Antibody replacements against a Staphylococcus aureus BRCT domain-containing protein

An aspartate on a loop, close to a glutamate on the adjoining strand, marked this site on the BRCT domain-containing protein of Staphylococcus aureus. Beside this acidic pair lay helices bearing both aliphatic and polar side chains.

Target sequence: MHIKSHIFYGKHICFTGALKSFTRKDIAQKITDIGSIFDHSVKKTTNYLIVGNLENLEKTHNYKKSSKIIKAEKLLNEGQDIEILSEMDFLKFL

Starting antibody Fv: VH: QVQLQESGPGLVKPSETLSLTCTVSGSSFLFFHAHWVRQPPGKGLEGLGVIYHDGDTYYNSALMSRVTISKDNSKSQVSLKMSSLTAADTAVYYCARIVPKGERSVWGQGTTVTVSS VL: DIQMTQSPSSLSASLGDRVTISCSASQGISNYLNWYQQKPDGTVKLLIYYASNLKSGVPSRFSGSGSGTDYTLTISSLQPEDIATYYCQQSYSKPYTFGGGTKLEIK

Backbone model:
């Protein structure tokens, strides 16, 4: 079931915003099949935050961020090993 | 995964301004932070500074009067400008993402800059 | 900026030797210290992050230890591919700063 060579194997993944390609239930199952851990919230152990609908956020100066994005940015600035990806980039790696 | 590639002139003249770019791929650039680090021939690594995703910058205090780091989200590029070049600025210049509490730091290949009169 | 002092600046050792490289910070850095290996071709690789955590894929002969201002990189049994220059780097205070490097050669 798990795919040990996959870049997401063993990684904690959290999602924010609606995804175009998957329901939350379906993507949670898909990453779990790879061997990832689905995080319901951004924690110090979260490795990825996947941001749905990032196109609406492309102008960083004036967009309204979700609480998950704000938490992930804070953790990133504090030096935690977290990466924030668009849905498009996430799908390229899936 | 994340890839960083430096580009710029190989040869520049003293007193001119160096302009280098770092092109980022394999990550959502809007949330990316990048460091510039250089290494003169036969010498050690010297951090020049960092730019964070929100535009905040922190510079090496010895060089801060001559160094500017900026980012262009539309081009997925981080830039280094360094004014008033001398021969002492001859070095390999790297861009890097450094992660303090994790293993996913990444370095570019480096680009060689020679400052010659 | 935090000054990082690395010793020795160069080191020659035999295959199989235990090698120790020291790094000292001008103030406490709370384990915010990375170790890098730079091969002769200029390639820079992370070995150890946050003082003691081994990067995935790095051989277990590499280890890091220390606290406060004083940190150590150890190679338990030197191998031929370990010919490189090693750098410590603090990530406690921005901008991040590096030690002067330790050039490791094999006798």
């Amino acid at each position: 079931m798990h795919i040990k060579s996959h870049i997401f194997y063993g990684k904690h993944i959290c999602f924010t915003g609606a995804l175009k390609s998957f329901t939350r239930k379906d993507i949670a199952q898909k990453i779990t099949d790879i061997g990832s851990i689905f995080d319901h919230s951004v924690k110090k152990t979260t490795n990825y935050l996947i941001v749905g609908n990032l196109e609406n956020l492309e102008k960083t100066h004036n967009y309204k961020k979700s609480s998950k994005i704000i938490k992930a940015e804070k953790l990133l600035n504090e030096g935690q090993d977290i990466e924030i990806l668009s849905e498009m980039d996430f799908l390229k790696f899936l | 995964q994340v890839q960083l590639q430096e580009s710029g002139p190989g040869l520049v003249k003293p007193s001119e301004t160096l302009s280098l770019t770092c092109t980022v791929s394999g990550s959502s650039f809007l949330f990316f932070h990048a460091h510039w680090v250089r290494q003169p021939p036969g010498k050690g690594l010297e951090g020049l500074g960092v730019i964070y995703h929100d535009g905040d910058t922190y510079y090496n205090s010895a060089l801060m009067s001559r160094v500017t780091i900026s980012k262009d989200n539309s081009k997925s590029q981080v830039s280094l400008k360094m004014s008033s070049l001398t021969a002492a600025d001859t070095a390999v210049y790297y861009c890097a993402r450094i992660v303090p509490k994790g293993e996913r730091s990444v370095w570019g290949q480096g680009t060689t800059v020679t400052v010659s009169s | 900026d935090i000054q990082m002092t690395q010793s020795p600046s160069s080191l020659s050792a035999s295959l199989g030797d235990r090698v120790t490289i020291s790094c000292s910070a001008s103030q406490g850095i709370s384990n915010y210290l990375n170790w890098y290996q730079q091969k002769p071709d200029g390639t820079v690789k992370l070995l150890i992050y946050y003082a003691s955590n081994l990067k995935s894929g790095v051989p277990s002969r590499f280890s890091g230890s220390g606290s406060g201002t004083d940190y150590t990189l150890t190679i338990s049994s030197l191998q031929p591919e370990d010919i490189a220059t090693y750098y410590c780097q603090q990530s406690y205070s921005k901008p991040y700063t590096f030690g002067g490097g330790t050039k490791l050669e094999i006798k």

Numbering ran sequentially along each chain. All structures and effects on binding were computed predictions, not measurements.

In the starting model, heavy-chain CDR-H3 lay against target Asp81 and Glu83, CDR-H1 reached from target Glu58 to Asp89, and CDR-H2 met target Glu73. Each step modified the best design so far, the parent sequence.

Step 1. With heavy-chain histidine 33 to tyrosine and arginine 104 to threonine, predicted binding was weaker than in the parent sequence. Heavy-chain Arg104 had formed salt bridges with target Asp81 and Glu83 and hydrogen bonds to Tyr48 and the Asn47 and Asp81 backbones, whereas heavy-chain His33 only grazed target Leu76. The variant could not be placed reliably, but threonine seemed too short for that network and lacked the charge.

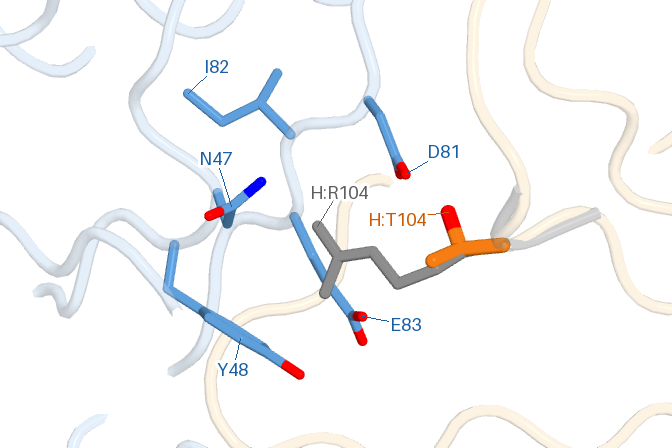
Heavy-chain arginine 104 to threonine, overlaid on the parent pose, with the old side chain gray, the new one orange and target residues including Tyr48, Asp81 and Glu83 blue. The close-ups each come from a single predicted structure, whose polar contacts are dashed; the text follows the consensus of the predictions, so the two can differ.

Step 2. For heavy-chain glycine 26 to alanine, valine 99 to serine and arginine 104 to tyrosine, the model indicated impaired binding. Heavy-chain Val99 had rested against target Asp81, while heavy-chain Gly26 hardly reached the target. No dependable pose emerged, and losing the positive charge beside two carboxylates was a likely, though unisolated, cause.

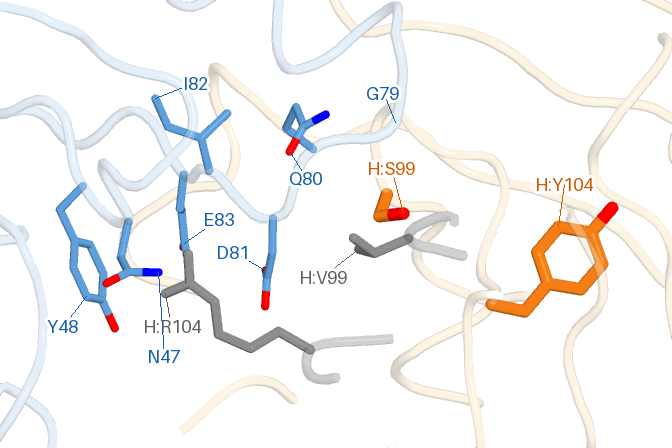
Heavy-chain arginine 104 to tyrosine and valine 99 to serine, overlaid on the parent pose near target Tyr48, Asp81 and Glu83.

Step 3. Carrying heavy-chain glycine 26 to alanine and histidine 53 to isoleucine, the antibody was expected to bind more weakly. Heavy-chain His53 had leaned on target Glu73. The new arrangement was uncertain: a branched side chain may have substituted poorly for the flat ring, or alanine may have restricted the CDR-H1 backbone.

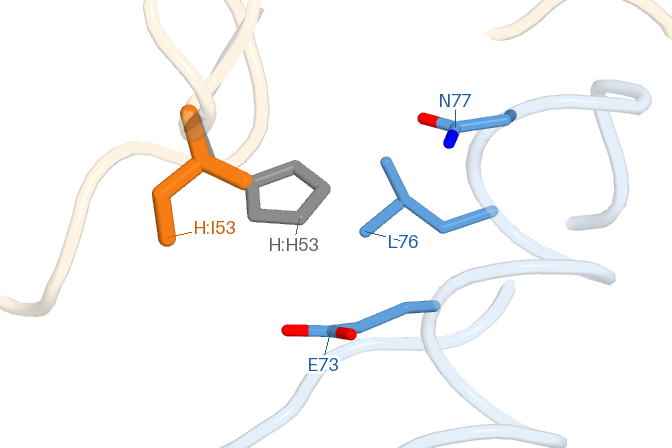
Heavy-chain histidine 53 to isoleucine, overlaid on the parent pose near target Glu73, Leu76 and Asn77.

Step 4. Heavy-chain serine 28 to tyrosine, lysine 101 to arginine and arginine 104 to phenylalanine added up to far poorer predicted binding. Heavy-chain Ser28 had hydrogen-bonded to target Asp89 and the Ser86 backbone, and heavy-chain Lys101 had paired backbones with target Gly79. With no credible complex to inspect, I suspected that two polar anchors, the serine and Arg104 of the heavy chain, were both missed.

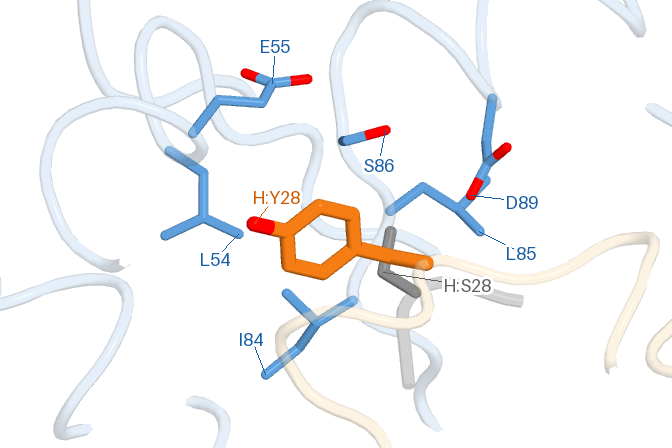
Heavy-chain serine 28 to tyrosine near target Leu85, Ser86 and Asp89.

Step 5. When heavy-chain glycine 102 to arginine and light-chain lysine 94 to aspartate were introduced, the computed verdict was severe impairment. The original residues had only brushed target Asp81 and Asn77, respectively, and the variant had no reliable pose, so contacts did not explain the loss. Crowding in CDR-H3 or added negative charge near an acidic surface might have contributed.

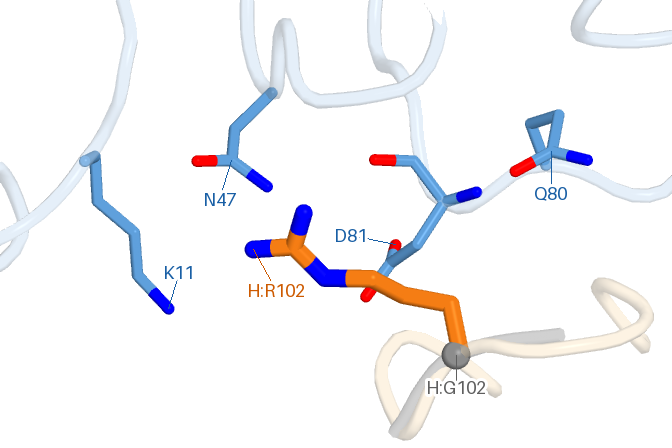
Heavy-chain glycine 102 to arginine, overlaid on the parent pose near target Lys11, Gln80 and Asp81.

Step 6. For heavy-chain serine 27 to aspartate and glycine 102 to valine, predicted binding was much lower. Heavy-chain Ser27 had hydrogen-bonded to target Glu83, which an aspartate would tend to repel. Valine could also have strained the CDR-H3 turn, although the model was too uncertain to show either effect.

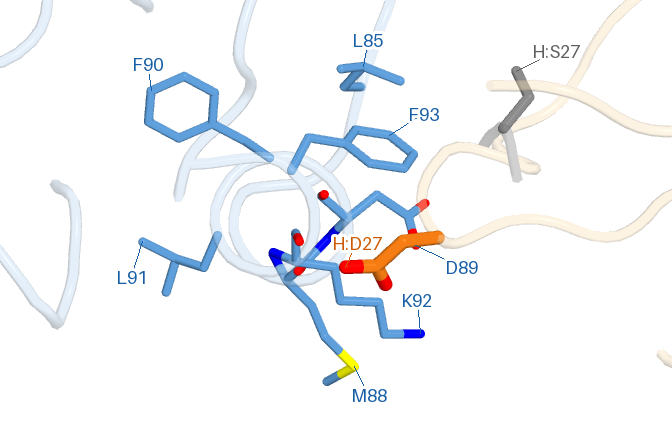
Heavy-chain serine 27 to aspartate, overlaid on the parent pose near target Leu85, Asp89 and Phe93.

Step 7. In the variant with heavy-chain serine 27 to glutamate and glutamate 103 to aspartate, modelled binding was weaker. Its contacts were unresolved. Heavy-chain Glu103 had bonded to target Asp81 through its backbone, which aspartate could in principle preserve, so suspicion fell on the new acid near target Glu83.

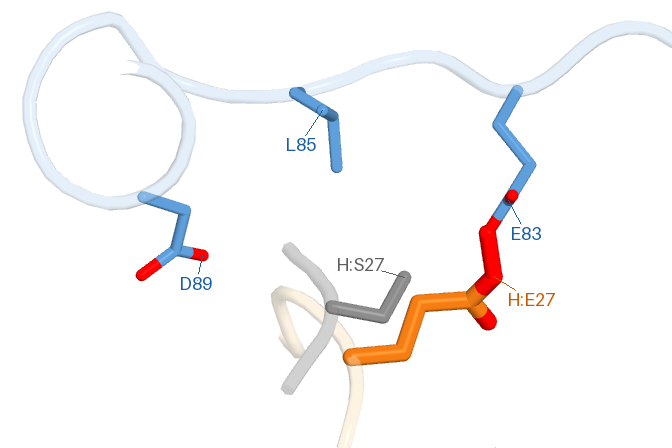
Heavy-chain serine 27 to glutamate near target Glu83, Leu85 and Asp89.

Step 8. The calculation for heavy-chain histidine 53 to tyrosine and lysine 101 to asparagine returned impaired binding. The histidine had packed against target Glu73 and the lysine against target Gln80. Without a trustworthy pose, this step alone could not separate the two replacements.

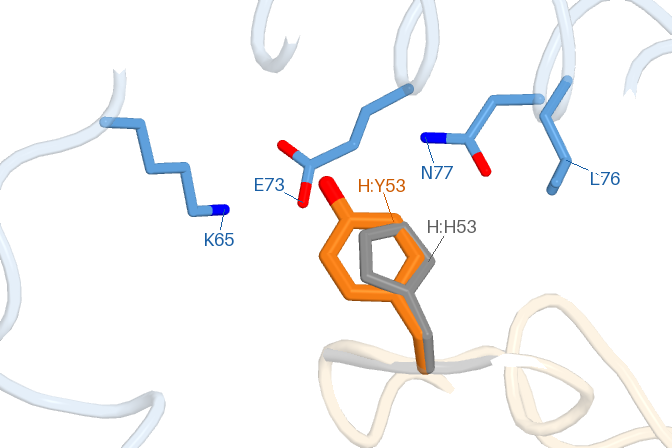
Heavy-chain histidine 53 to tyrosine, overlaid on the parent pose near target Glu73, Leu76 and Asn77.

Step 9. Carrying heavy-chain phenylalanine 31 to methionine, the antibody was predicted to be a weaker binder. The ring had nestled among target Leu54, Ile69, Glu73 and Ile84. Methionine's placement was uncertain, but this single replacement suggested that the largely hydrophobic patch preferred a broad, rigid ring to a flexible chain.

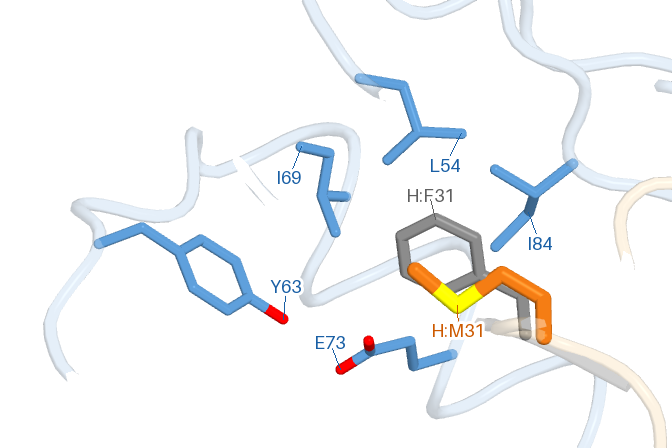
Heavy-chain phenylalanine 31 to methionine near target Leu54, Ile69, Glu73 and Ile84.

Step 10. The net result of heavy-chain serine 28 to phenylalanine and lysine 101 to asparagine was poorer predicted binding. No convincing pose was found. Phenylalanine lacked the hydroxyl that had bonded to target Asp89, and asparagine offered less chain to lay against target Gln80. The starting design remained the parent sequence.

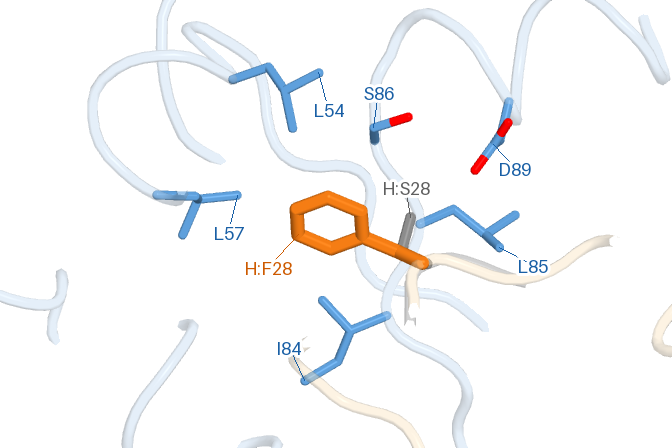
Heavy-chain serine 28 to phenylalanine near target Leu85, Ser86 and Asp89.

Step 11. When heavy-chain histidine 53 to tyrosine was introduced alone, the computed verdict was improvement. The larger ring kept the contact with target Glu73 and extended to Leu76, while heavy-chain His33 gained packing against target Leu76 and a hydrogen bond to Asn77. Fuller coverage of this helix probably helped, and the result implicated heavy-chain Asn101 in the loss at step 8. The tyrosine was carried forward.

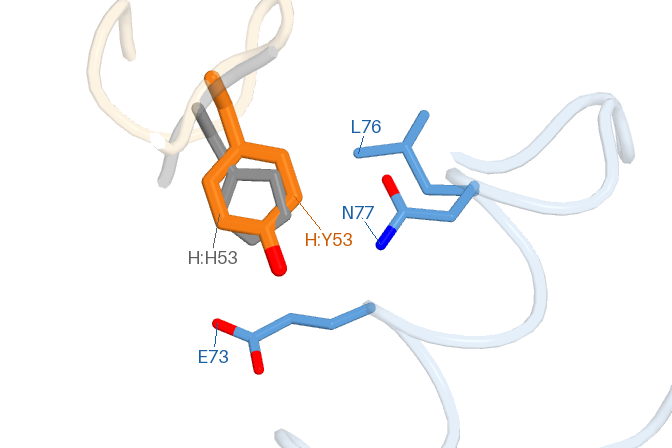
Heavy-chain histidine 53 to tyrosine near target Glu73, Leu76 and Asn77.

Step 12. For heavy-chain tyrosine 52 to valine and lysine 101 to tyrosine, expected binding was far lower. Heavy-chain Tyr52 had only skimmed target Asn77, whereas the lysine had lain along target Gly79 and Gln80. The variant could not be confidently positioned, but disturbance of that loop contact seemed the likelier cause.

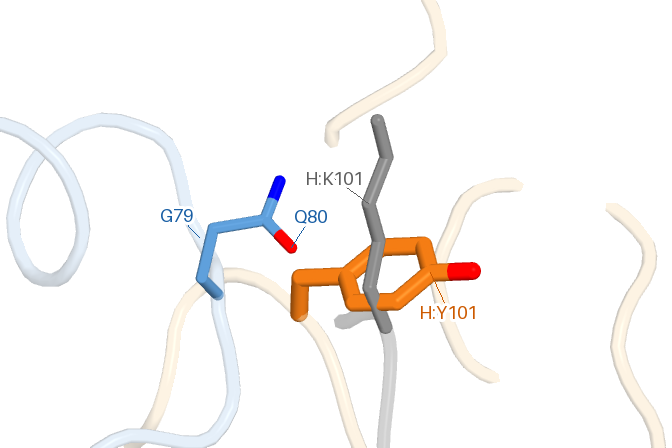
Heavy-chain lysine 101 to tyrosine near target Gly79 and Gln80.

Step 13. With heavy-chain phenylalanine 31 to tyrosine and histidine 33 to asparagine, predicted binding was stronger than in the parent sequence. Heavy-chain Tyr31 retained packing against target Leu54, Glu73 and Ile84, added Leu76 and hydrogen-bonded to Glu73. Heavy-chain Asn33 largely withdrew from the interface, but heavy-chain Tyr53 took over the bond to target Asn77. A hydroxyl-bearing ring plausibly suited a greasy patch edged by a carboxylate, though neither replacement was tested alone. Both were kept.

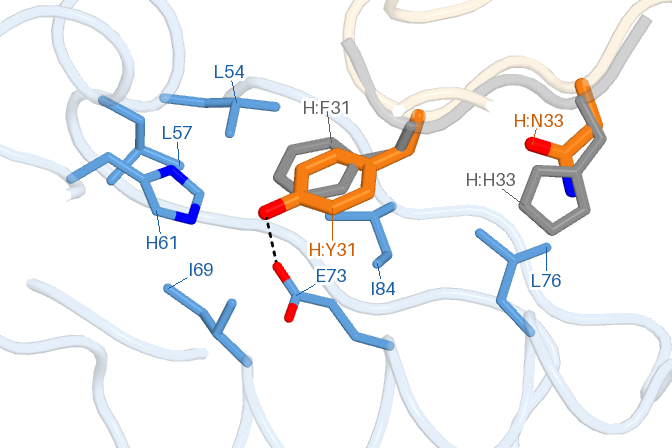
Heavy-chain phenylalanine 31 to tyrosine and histidine 33 to asparagine near target Leu54, Glu73, Leu76 and Ile84.

Step 14. For heavy-chain glycine 102 to serine, the model reported impaired binding. Serine gained packing and a hydrogen bond with target Asp81, but heavy-chain Val99 and Glu103 lost their contacts with that aspartate, and heavy-chain Lys101 stopped packing against target Gly79. Glycine apparently allowed a loop shape worth more than the new bond, consistent with steps 5 and 6.

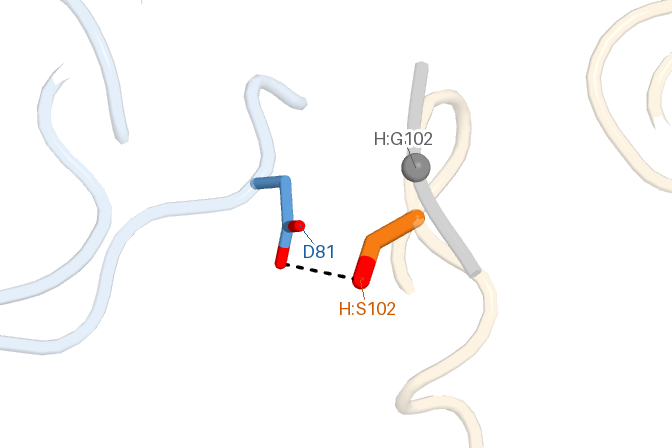
Heavy-chain glycine 102 to serine beside target Asp81.

Step 15. Carrying heavy-chain serine 28 to aspartate and tyrosine 31 to aspartate, the antibody was expected to be a much weaker binder. It had no well-defined pose. The hydroxyls bonded to target Asp89 and Glu73 had both given way to carboxylates, so repulsion probably compounded the loss of aromatic packing.

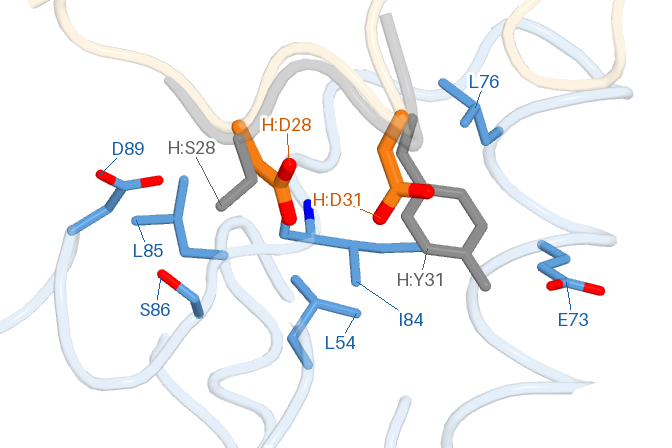
Heavy-chain tyrosine 31 to aspartate and serine 28 to aspartate, overlaid on the parent pose near target Glu73, Ile84 and Asp89.

Step 16. Heavy-chain tyrosine 52 to arginine and light-chain tyrosine 32 to arginine together yielded improved predicted binding. Heavy-chain Arg52 turned a glancing contact with target Asn77 into a hydrogen bond, while light-chain Arg32 stayed at the fringe of target Glu78. The new bond, the added positive charge or both may have helped, and both replacements entered the parent sequence.

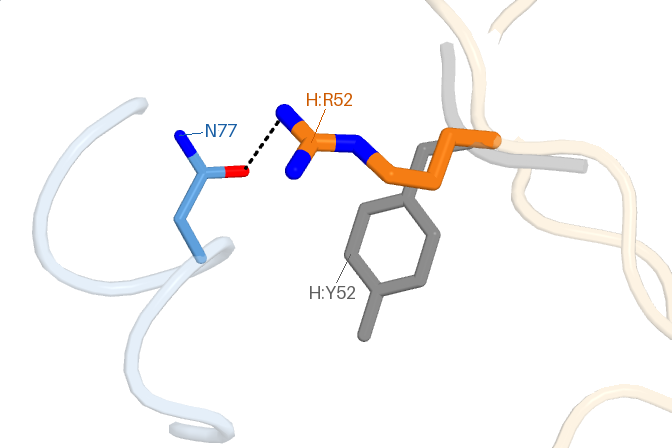
Heavy-chain tyrosine 52 to arginine beside target Asn77.

Step 17. Once heavy-chain serine 28 to glycine, heavy-chain leucine 30 to tyrosine and light-chain arginine 32 to leucine were introduced, the prediction was improvement. Heavy-chain Leu30 had touched target Leu54 and Glu58; the tyrosine spread across target Leu57, Glu58 and His61 and hydrogen-bonded to the histidine. Heavy-chain Lys101 also gained a bond to the target Glu78 backbone. These gains apparently outweighed the serine's lost bonds, while light-chain Leu32 made no lasting contact. All three were retained.

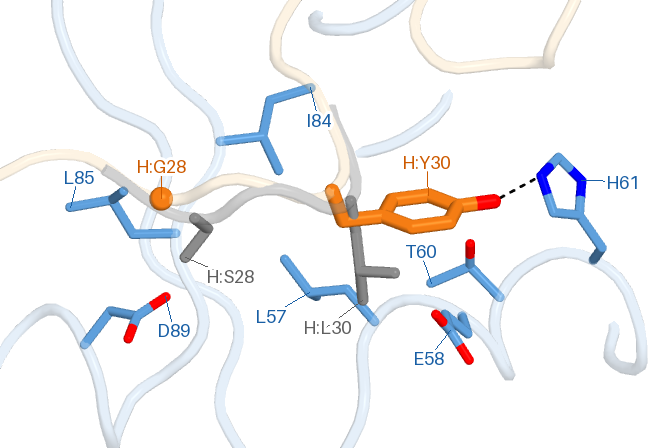
Heavy-chain serine 28 to glycine and leucine 30 to tyrosine near target Leu57, Glu58, His61 and Asp89.

Step 18. For heavy-chain glycine 28 to serine, tyrosine 30 to leucine and tyrosine 31 to phenylalanine, computed binding was lower. Serine recovered its bonds to target Ser86 and Asp89, but the tyrosines' bonds to target His61 and Glu73 vanished, as did their packing against Leu57. Heavy-chain framework Asn73 also lost its bond to target Glu58. The tyrosine pair therefore seemed more valuable than the serine, and the parent sequence stood.

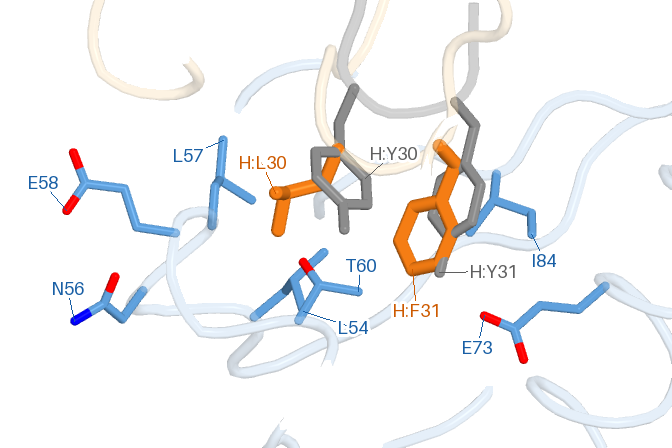
Heavy-chain tyrosine 31 to phenylalanine and tyrosine 30 to leucine near target Leu57, Glu58, Glu73 and Ile84.

The best design came from step 17, with a confidently modelled interface and far better predicted binding than the start. It carried heavy-chain Gly28, Tyr30, Tyr31, Asn33, Arg52 and Tyr53, and light-chain Leu32.

Final sequence: VH: QVQLQESGPGLVKPSETLSLTCTVSGSGFYYFNAHWVRQPPGKGLEGLGVIRYDGDTYYNSALMSRVTISKDNSKSQVSLKMSSLTAADTAVYYCARIVPKGERSVWGQGTTVTVSS VL: DIQMTQSPSSLSASLGDRVTISCSASQGISNLLNWYQQKPDGTVKLLIYYASNLKSGVPSRFSGSGSGTDYTLTISSLQPEDIATYYCQQSYSKPYTFGGGTKLEIK

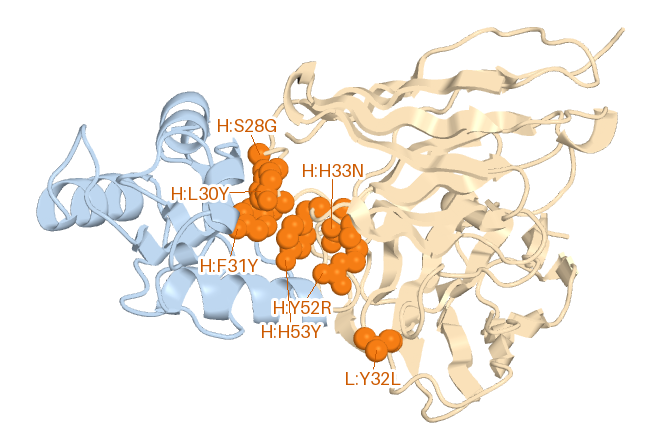
The final complex, with the target pale blue, the antibody pale orange and side chains differing from the start as orange spheres.

The predictions favored an interface carried by the heavy chain. At the acidic pair, this meant heavy-chain Arg104 bridging target Asp81 and Glu83, with heavy-chain Arg97 and Ser27 also engaging that glutamate. Along the target's Gly79 to Asp81 loop, they favored an unchanged CDR-H3, including a long lysine at heavy-chain position 101 and glycine at 102. Against the helices, they favored tyrosines at heavy-chain positions 30, 31 and 53, covering target Leu57, Leu76 and Ile84 and bonding to His61 and Glu73, with a long hydrogen-bond donor at heavy-chain position 52 reaching target Asn77.

Single replacements argued against methionine at heavy-chain position 31 and even a small side chain at 102. Less directly, combined replacements argued against acids at heavy-chain positions 27, 28 and 31, bulky rings at 28, and giving up heavy-chain Lys101 or Arg104.